The target is an inorganic diphosphatase from the bacterial candidate phyla. Its binding site is a mostly helical patch flanked by loops, where small glycines lie among hydrophobic and polar side chains.

Target sequence: MKIYLSHSTNYDYEKDLYGPLKTSSMGREHQILFPHDTENSSANSKDPILHGDLVIAEVSYPSTGQGIELGWANDGDMPILCIYKKNAKISSALRFITNELIEYENEEDMLNKLTTWLSAKN

The starting design is a helical minibinder of 76 residues: DEELERAFATEEGLHRYLEDFEEAAESGAISPEEARERARRIFDYLEEHPLGERSSLFVLLFLAMFLAELEAEEEQ

Predicted starting complex, target first:
Amino acid sequence: MKIYLSHSTNYDYEKDLYGPLKTSSMGREHQILFPHDTENSSANSKDPILHGDLVIAEVSYPSTGQGIELGWANDGDMPILCIYKKNAKISSALRFITNELIEYENEEDMLNKLTTWLSAKN
Amino acid sequence: DEELERAFATEEGLHRYLEDFEEAAESGAISPEEARERARRIFDYLEEHPLGERSSLFVLLFLAMFLAELEAEEEQ
């Protein structure tokens, strides 16, 4: 699948999101777009979102840019999966655009739950 | 509110307005206080001038995430 990662820049996403995904089976089995990698950093995200297969959104940290991306995805009827850290305060508005929200406790749990979810949808 | 009426008349105008708003707040061109006031103007406009379902959700999601980000920044 072609997957767009929507996430806040207000945390160490390279360590806590990109690294785990790039080294995981997900990174090998799916075409994951990492928006803030140097080769992608100047691109408008609307086209990749609308022309992909899934948006995975890490929603633990509030981000307005993420709200815009999720609005685009919802307008285009794109599937959206939200993941969030245990105890994170997430926006109640997210439930209006998706029913797929997954809480995770740590990196291993995040990867396991993502891999399981993706396998069930195929 | 003539500015919002013009901007929200089309889907493209609505998206451009919100993207410009986000950029202005992020760059510091408008203060957090000015940003909250504009967000309130937008909420008030939507109460008096309901948009289509998808456009309304787009705006509400934008404002929810925007205000949550401002709150988180002030708490740090």

Binder helix 4 lies along the site, with helix 2 beside it. Every substitution is in the binder, and each mutant is compared with its parent, the best design up to that point. All structures and binding changes are computer predictions, not lab measurements.

## Ala64Arg

Problem: Ala64, on helix 4, only grazes target Ser91 and Ala93. What does Ala64Arg do?

Solution: Predicted binding is reduced, and the parent stays. The mutant cannot be placed confidently on the target, perhaps because a long, charged side chain fits poorly here.

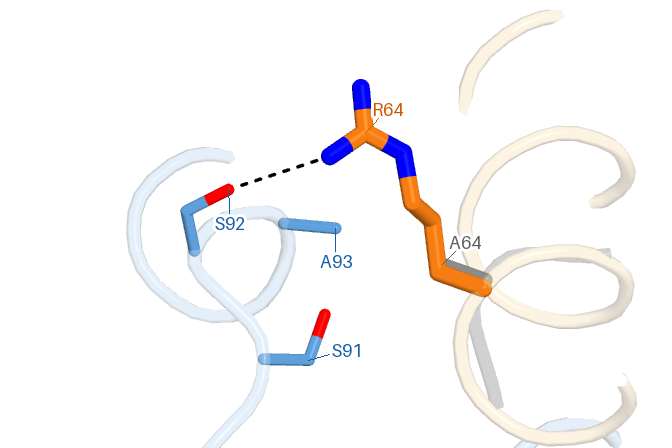
Ala64Arg near target Ser91, Ser92 and Ala93, with the old side chain gray, the new one orange and target residues blue. Only one of the repeated predictions is pictured each time, with dashes for its possible hydrogen bonds; the description keeps to bonds found in a majority of the models.

## His15Thr and Phe66His

Problem: His15, on helix 2, hydrogen bonds to target Asp75, while Phe66, on helix 4, rests on target Thr64. How do His15Thr and Phe66His fare?

Solution: The predicted effect is negative, so both are dropped. No reliable binding mode emerges. Threonine may fall short of Asp75, or histidine may be too polar for its spot.

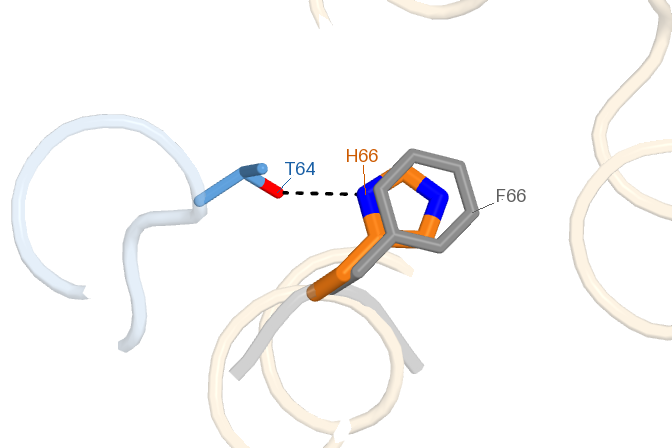
Phe66His beside target Thr64.

## Glu22Tyr

Problem: Glu22, on helix 2, lies against target Thr64 and Ile68. What happens with Glu22Tyr?

Solution: The modelled interface improves, and this mutant becomes the parent. Tyr22 touches Thr64, and binder Leu57 gains target Ile97, though binder Met65 loses target Ser63. A ring probably suits this uncharged surface better than a carboxylate, which is costly to strip of water.

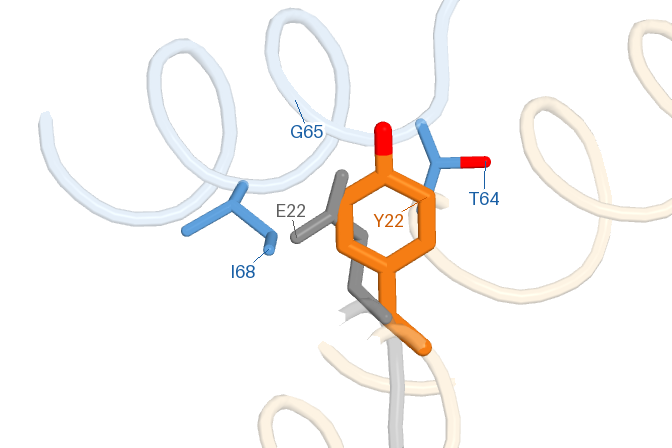
Glu22Tyr with target Thr64, Gly65 and Ile68.

## Glu19Met and Phe66Leu

Problem: Glu19, on helix 2, just brushes target Trp72, and Phe66 contacts target Thr64. What follows from Glu19Met with Phe66Leu?

Solution: The pair is expected to enhance affinity and is carried forward. Met19 settles against target Ile68 and Trp72, Leu66 keeps Thr64, and binder Tyr22 now reaches target Gly65 and Ile68. Trading charge for hydrophobic contact plausibly helps, though either substitution could be responsible.

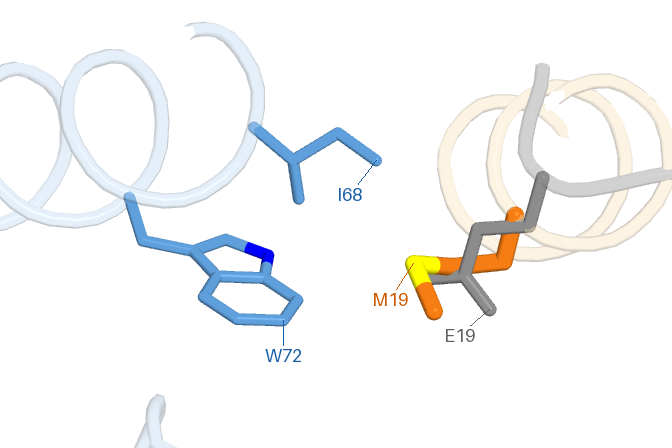
Glu19Met with target Ile68 and Trp72.

## Arg54Gln and Phe62Thr

Problem: On helix 4, Arg54 forms a salt bridge with target Asp77 and hydrogen bonds to the backbone of target Asp75. Phe62 covers target Thr64 and Ile68. What about Arg54Gln with Phe62Thr?

Solution: Predicted binding is sharply reduced, and the parent stands. The binder's position becomes uncertain. Removing the positive charge, the large ring or both could explain it.

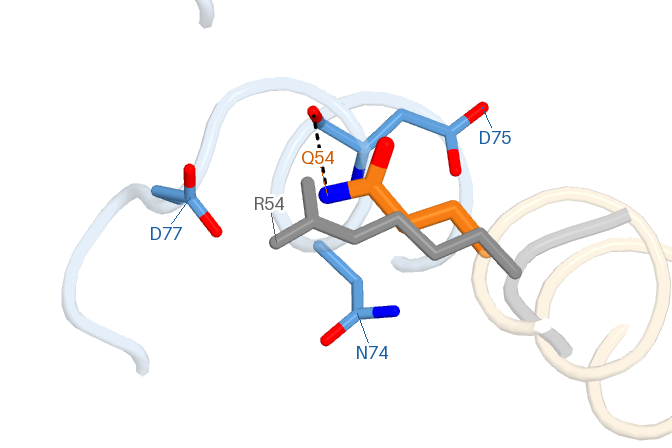
Arg54Gln near target Asn74, Asp75 and Asp77.

## Phe62Tyr

Problem: Phe62 sits on target Thr64 and Ile68. Does the single hydroxyl added by Phe62Tyr matter?

Solution: The modelled interface deteriorates badly, and phenylalanine stays. Tyr62 touches the same two residues, so the contacts offer no explanation. The position may simply disfavor polar groups.

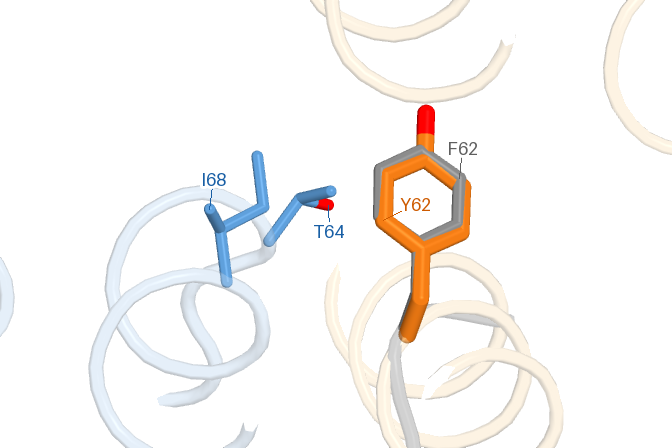
Phe62Tyr against target Thr64 and Ile68.

## His15Val and Leu57Asn

Problem: His15 now only skims target Lys46, Trp72 and Asp75, while Leu57, on helix 4, leans on target Phe96. What do His15Val and Leu57Asn do?

Solution: They are expected to reduce affinity and are set aside. Val15 grazes only Trp72, and Asn57 still meets Phe96. Binder Leu60 gains Phe96 too, and binder Leu61 gains target Ala93 and Leu94. These additions may not offset placing an amide against an aromatic ring or losing a potential partner for Asp75.

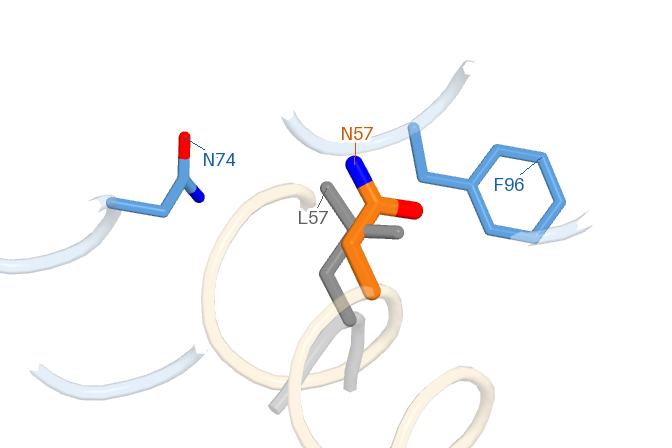
Leu57Asn near target Asn74 and Phe96.

## Arg54Asp and Ala68Tyr

Problem: Arg54 engages target Asp75 and Asp77, and Ala68, on helix 4, touches target Pro62. How does Arg54Asp with Ala68Tyr turn out?

Solution: The predicted effect is strongly negative, and neither is kept. The model finds no convincing arrangement. Asp54 would likely repel the two aspartates, and tyrosine may crowd the proline loop.

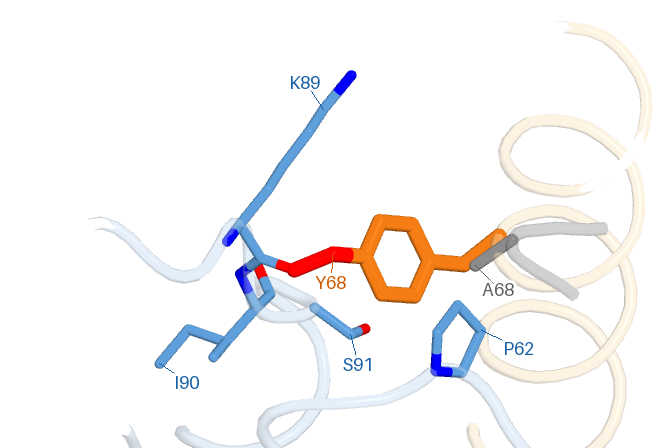
Ala68Tyr near target Pro62, Lys89, Ile90 and Ser91.

## Leu61Tyr and Glu69Gln

Problem: On helix 4, Leu61 nestles among target Gly67, Leu70 and Ile97. Glu69 contacts target Pro62 and Ser63 and hydrogen bonds to the side chain and backbone of target Thr64. What comes of Leu61Tyr with Glu69Gln?

Solution: Predicted binding falls steeply, leaving the parent in place. The mutant has no dependable placement. Tyrosine may overfill the leucine's niche, and glutamine's amide is a weaker hydrogen bond acceptor than a carboxylate.

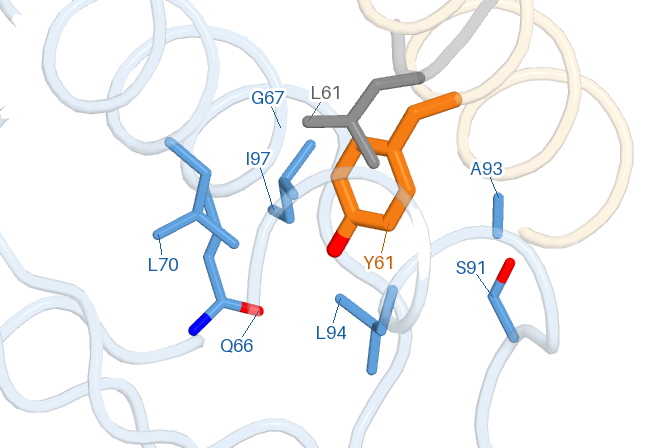
Leu61Tyr among target Gln66, Gly67, Leu70, Ser91, Ala93, Leu94 and Ile97.

## Tyr22Ser and Leu66His

Problem: Tyr22 spans target Thr64, Gly65 and Ile68, and Leu66 also touches Thr64. What is the effect of Tyr22Ser with Leu66His?

Solution: The pair is expected to reduce affinity greatly and is discarded. How the chains meet is left unresolved. Both substitutions probably weaken the nonpolar cover around Thr64.

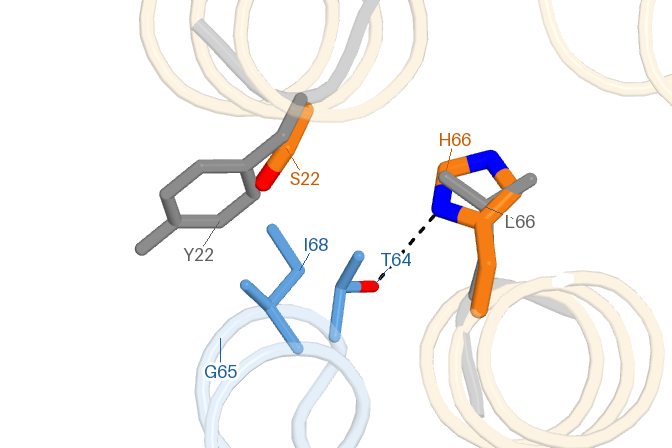
Tyr22Ser and Leu66His around target Thr64, Gly65 and Ile68.

## His15Arg and Leu57Ile

Problem: His15 makes only glancing contact with target Lys46, Trp72 and Asp75, and Leu57 rests on target Phe96. Where do His15Arg and Leu57Ile lead?

Solution: Predicted binding is improved, giving a new parent. Arg15 forms a salt bridge with Asp75, and binder Glu11 no longer sits near that like charge. Ile57 keeps Phe96, while binder Leu61 adds target Ala93. Better charge pairing is a plausible cause, though isoleucine may contribute.

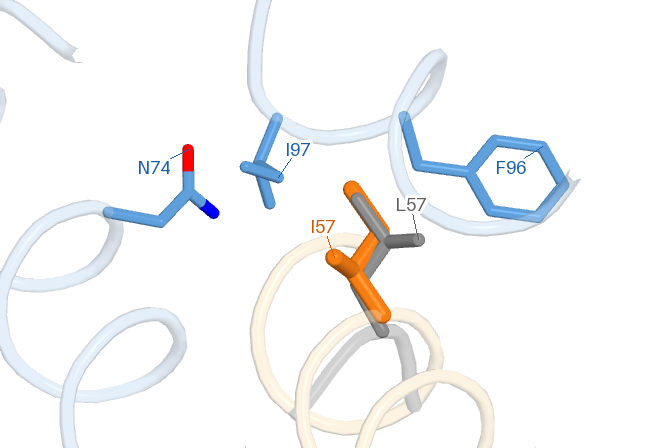
Leu57Ile near target Asn74, Phe96 and Ile97.

## Leu66Val and Glu69Ser

Problem: Leu66 touches target Thr64, while Glu69 hydrogen bonds to it and contacts target Pro62. How do Leu66Val and Glu69Ser fare?

Solution: The modelled interface deteriorates severely, so the parent remains. No trustworthy complex is predicted. Both replacements are shorter and may fail to reach Thr64.

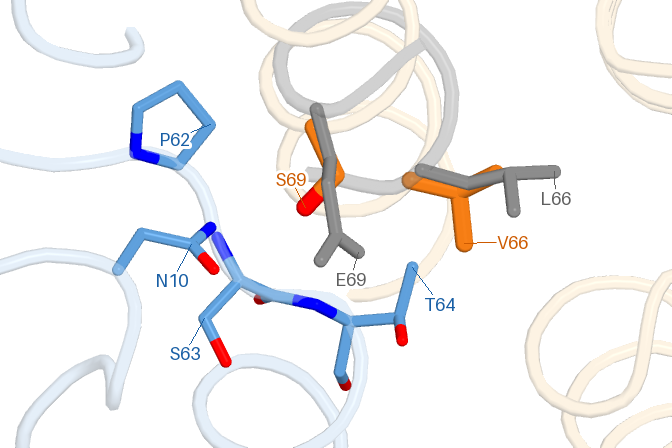
Glu69Ser and Leu66Val near target Asn10, Pro62, Ser63 and Thr64.

## Arg54Lys and Leu60Ala

Problem: Arg54 lies against target Asp75, hydrogen bonds to its backbone and pairs with target Asp77. Leu60, on helix 4, has no consistent target contact. What happens with Arg54Lys and Leu60Ala?

Solution: The predicted effect is positive, and both join the parent. Lys54 keeps the Asp75 contact and the salt bridge but loses the hydrogen bond, suggesting that charge matters more. Ala60 has no lasting contact either, so the source of the gain is unclear.

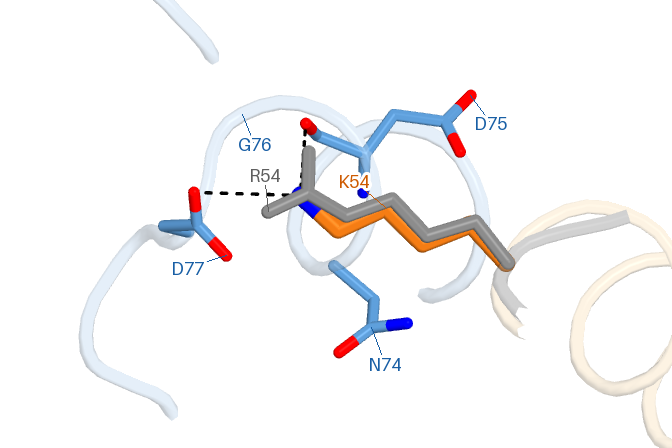
Arg54Lys beside target Asn74, Asp75, Gly76 and Asp77.

## Phe58Val and Phe62Tyr

Problem: Phe58, on helix 4, lies over target Ile68, Gly71 and Trp72, next to Phe62 on target Thr64 and Ile68. What do Phe58Val and Phe62Tyr do together?

Solution: Predicted binding is greatly reduced, and both rings stay as they were. The model cannot settle on a binding mode. Phe62Tyr was already very unfavorable alone, so valine's share is unknown.

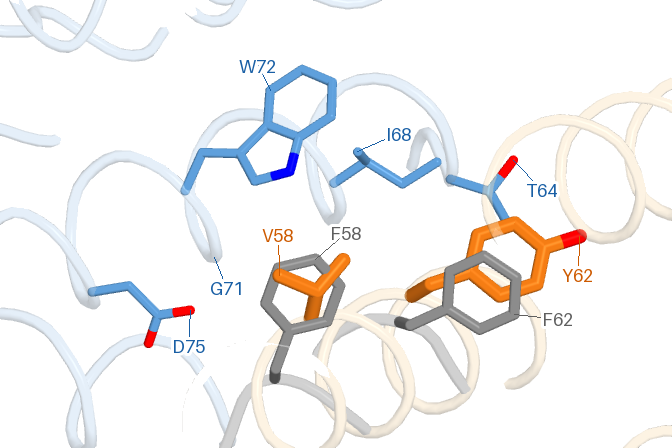
Phe58Val and Phe62Tyr with target Thr64, Ile68, Gly71, Trp72 and Asp75.

## Ile57Leu and Leu66Phe

Problem: Ile57 contacts target Phe96, and Leu66 contacts target Thr64. What if Ile57Leu and Leu66Phe restore the starting residues?

Solution: The predicted effect is strongly negative, and the parent is retained. Both contacts survive, but binder Met19 loses target Trp72, Tyr22 loses target Gly65, and Phe58 loses target Ile68. Binder Arg15 also nears the like charge of target Lys46. The altered shapes may shift how the helices sit.

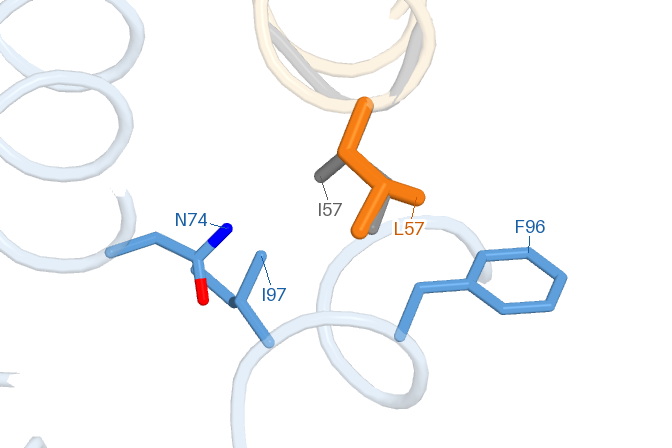
Ile57Leu near target Asn74, Phe96 and Ile97.

## Phe58Val and Met65Glu

Problem: Phe58 covers target Ile68, Gly71 and Trp72, while Met65, on helix 4, touches target Gly67 and Leu94. What follows from Phe58Val with Met65Glu?

Solution: They are expected to reduce affinity substantially and are not adopted. The binder lacks a credible placement. Valine could leave a gap, and glutamate would bring charge to a nonpolar spot.

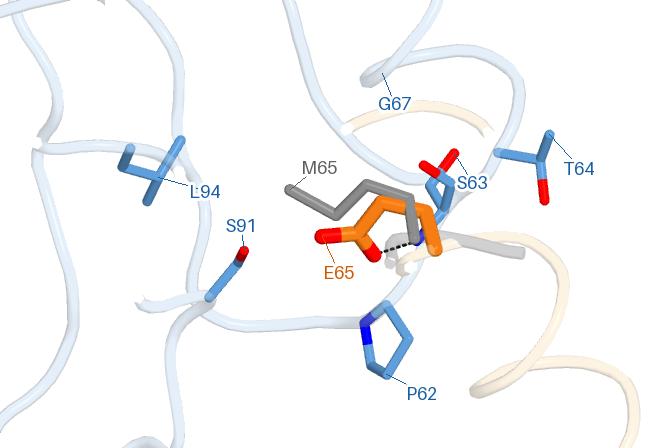
Met65Glu near target Pro62, Ser63, Thr64, Gly67, Ser91 and Leu94.

## Phe58Trp

Problem: Phe58 meets target Ile68, Gly71 and Trp72. How does the larger ring of Phe58Trp fare?

Solution: The modelled interface deteriorates markedly, so Phe58 remains. Trp58 keeps Ile68 and Gly71, but both it and binder Met19 lose Trp72. The space above the glycine seems closely matched to phenylalanine.

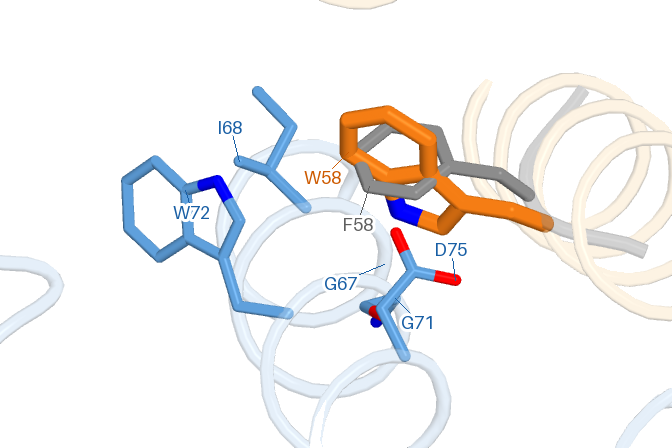
Phe58Trp with target Gly67, Ile68, Gly71, Trp72 and Asp75.

## Ile57Leu and Phe58Ile

Problem: Ile57 leans on target Phe96, and Phe58 on target Ile68, Gly71 and Trp72. What about Ile57Leu with Phe58Ile?

Solution: Predicted binding drops sharply, and the parent is unchanged. No firm docking position appears. Branched isoleucine may be unable to mimic a flat ring, though Ile57Leu also featured in an earlier unfavorable pair.

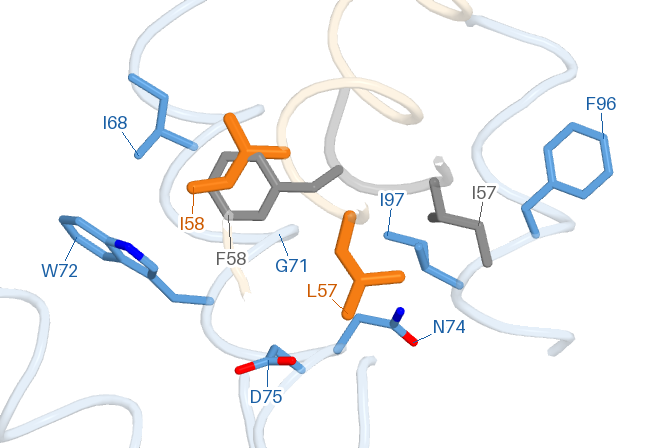
Phe58Ile and Ile57Leu among target Ile68, Gly71, Trp72, Asn74, Asp75, Phe96 and Ile97.

## Phe62Glu

Problem: Phe62 rests against target Thr64 and Ile68. What does Phe62Glu do?

Solution: The predicted effect is heavily negative, and the substitution is dropped. The complex cannot be modelled with confidence. Burying charge against Ile68 is probably costly, consistent with the other polar replacements here.

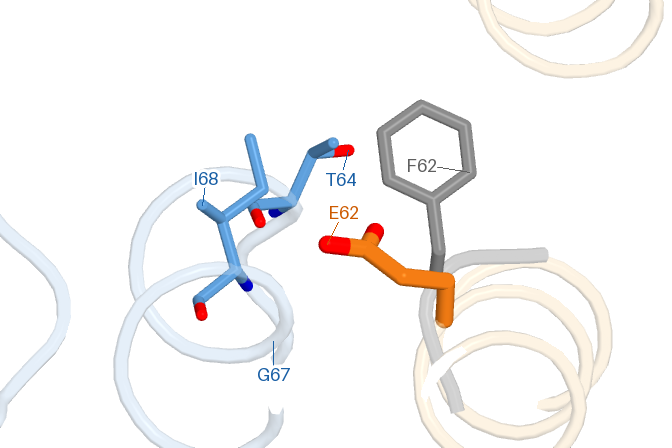
Phe62Glu near target Thr64, Gly67 and Ile68.

## What this target wants

The best design overall is the Arg54Lys and Leu60Ala mutant, which also carries His15Arg, Glu19Met, Glu22Tyr, Leu57Ile and Phe66Leu. Its interface is confidently modelled, and its predicted binding is far better than the starting design's.

Final sequence: DEELERAFATEEGLRRYLMDFYEAAESGAISPEEARERARRIFDYLEEHPLGEKSSIFVALFLAMLLAELEAEEEQ

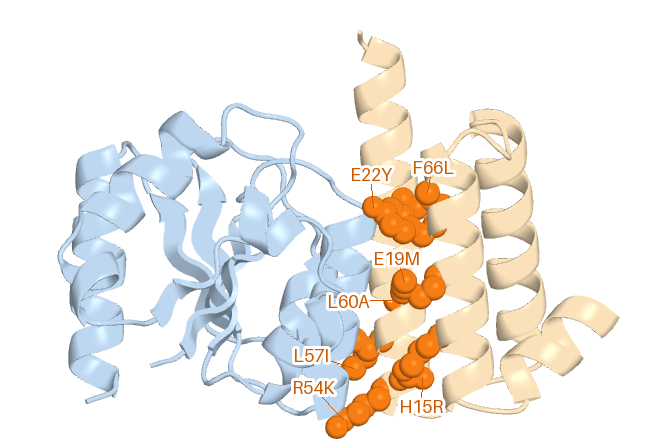
The final complex, with the target pale blue, the binder pale orange and side chains that differ from the start as orange spheres.

The predictions favor a closely fitted hydrophobic center. Binder Phe58 and Phe62 cover the target helix around Ile68, and single substitutions argue against a larger ring at 58 or a hydroxyl or charge at 62. Tyr22 and Met19 extend this cover from target Thr64 to Trp72, in place of glutamates. Aliphatic Ile57, Leu61, Met65 and Leu66 complete it, though these were changed only in pairs.

At one edge, the predictions favor positive side chains, binder Arg15 and Lys54, facing target Asp75 and Asp77. At the other, they favor keeping binder Glu69 hydrogen bonded to target Thr64, with small alanines at binder positions 64 and 68. Apart from position 64, these edge preferences also rest on paired substitutions. The changes to avoid are those that put polar groups in the center, resize its rings or remove the positive charge facing the aspartates.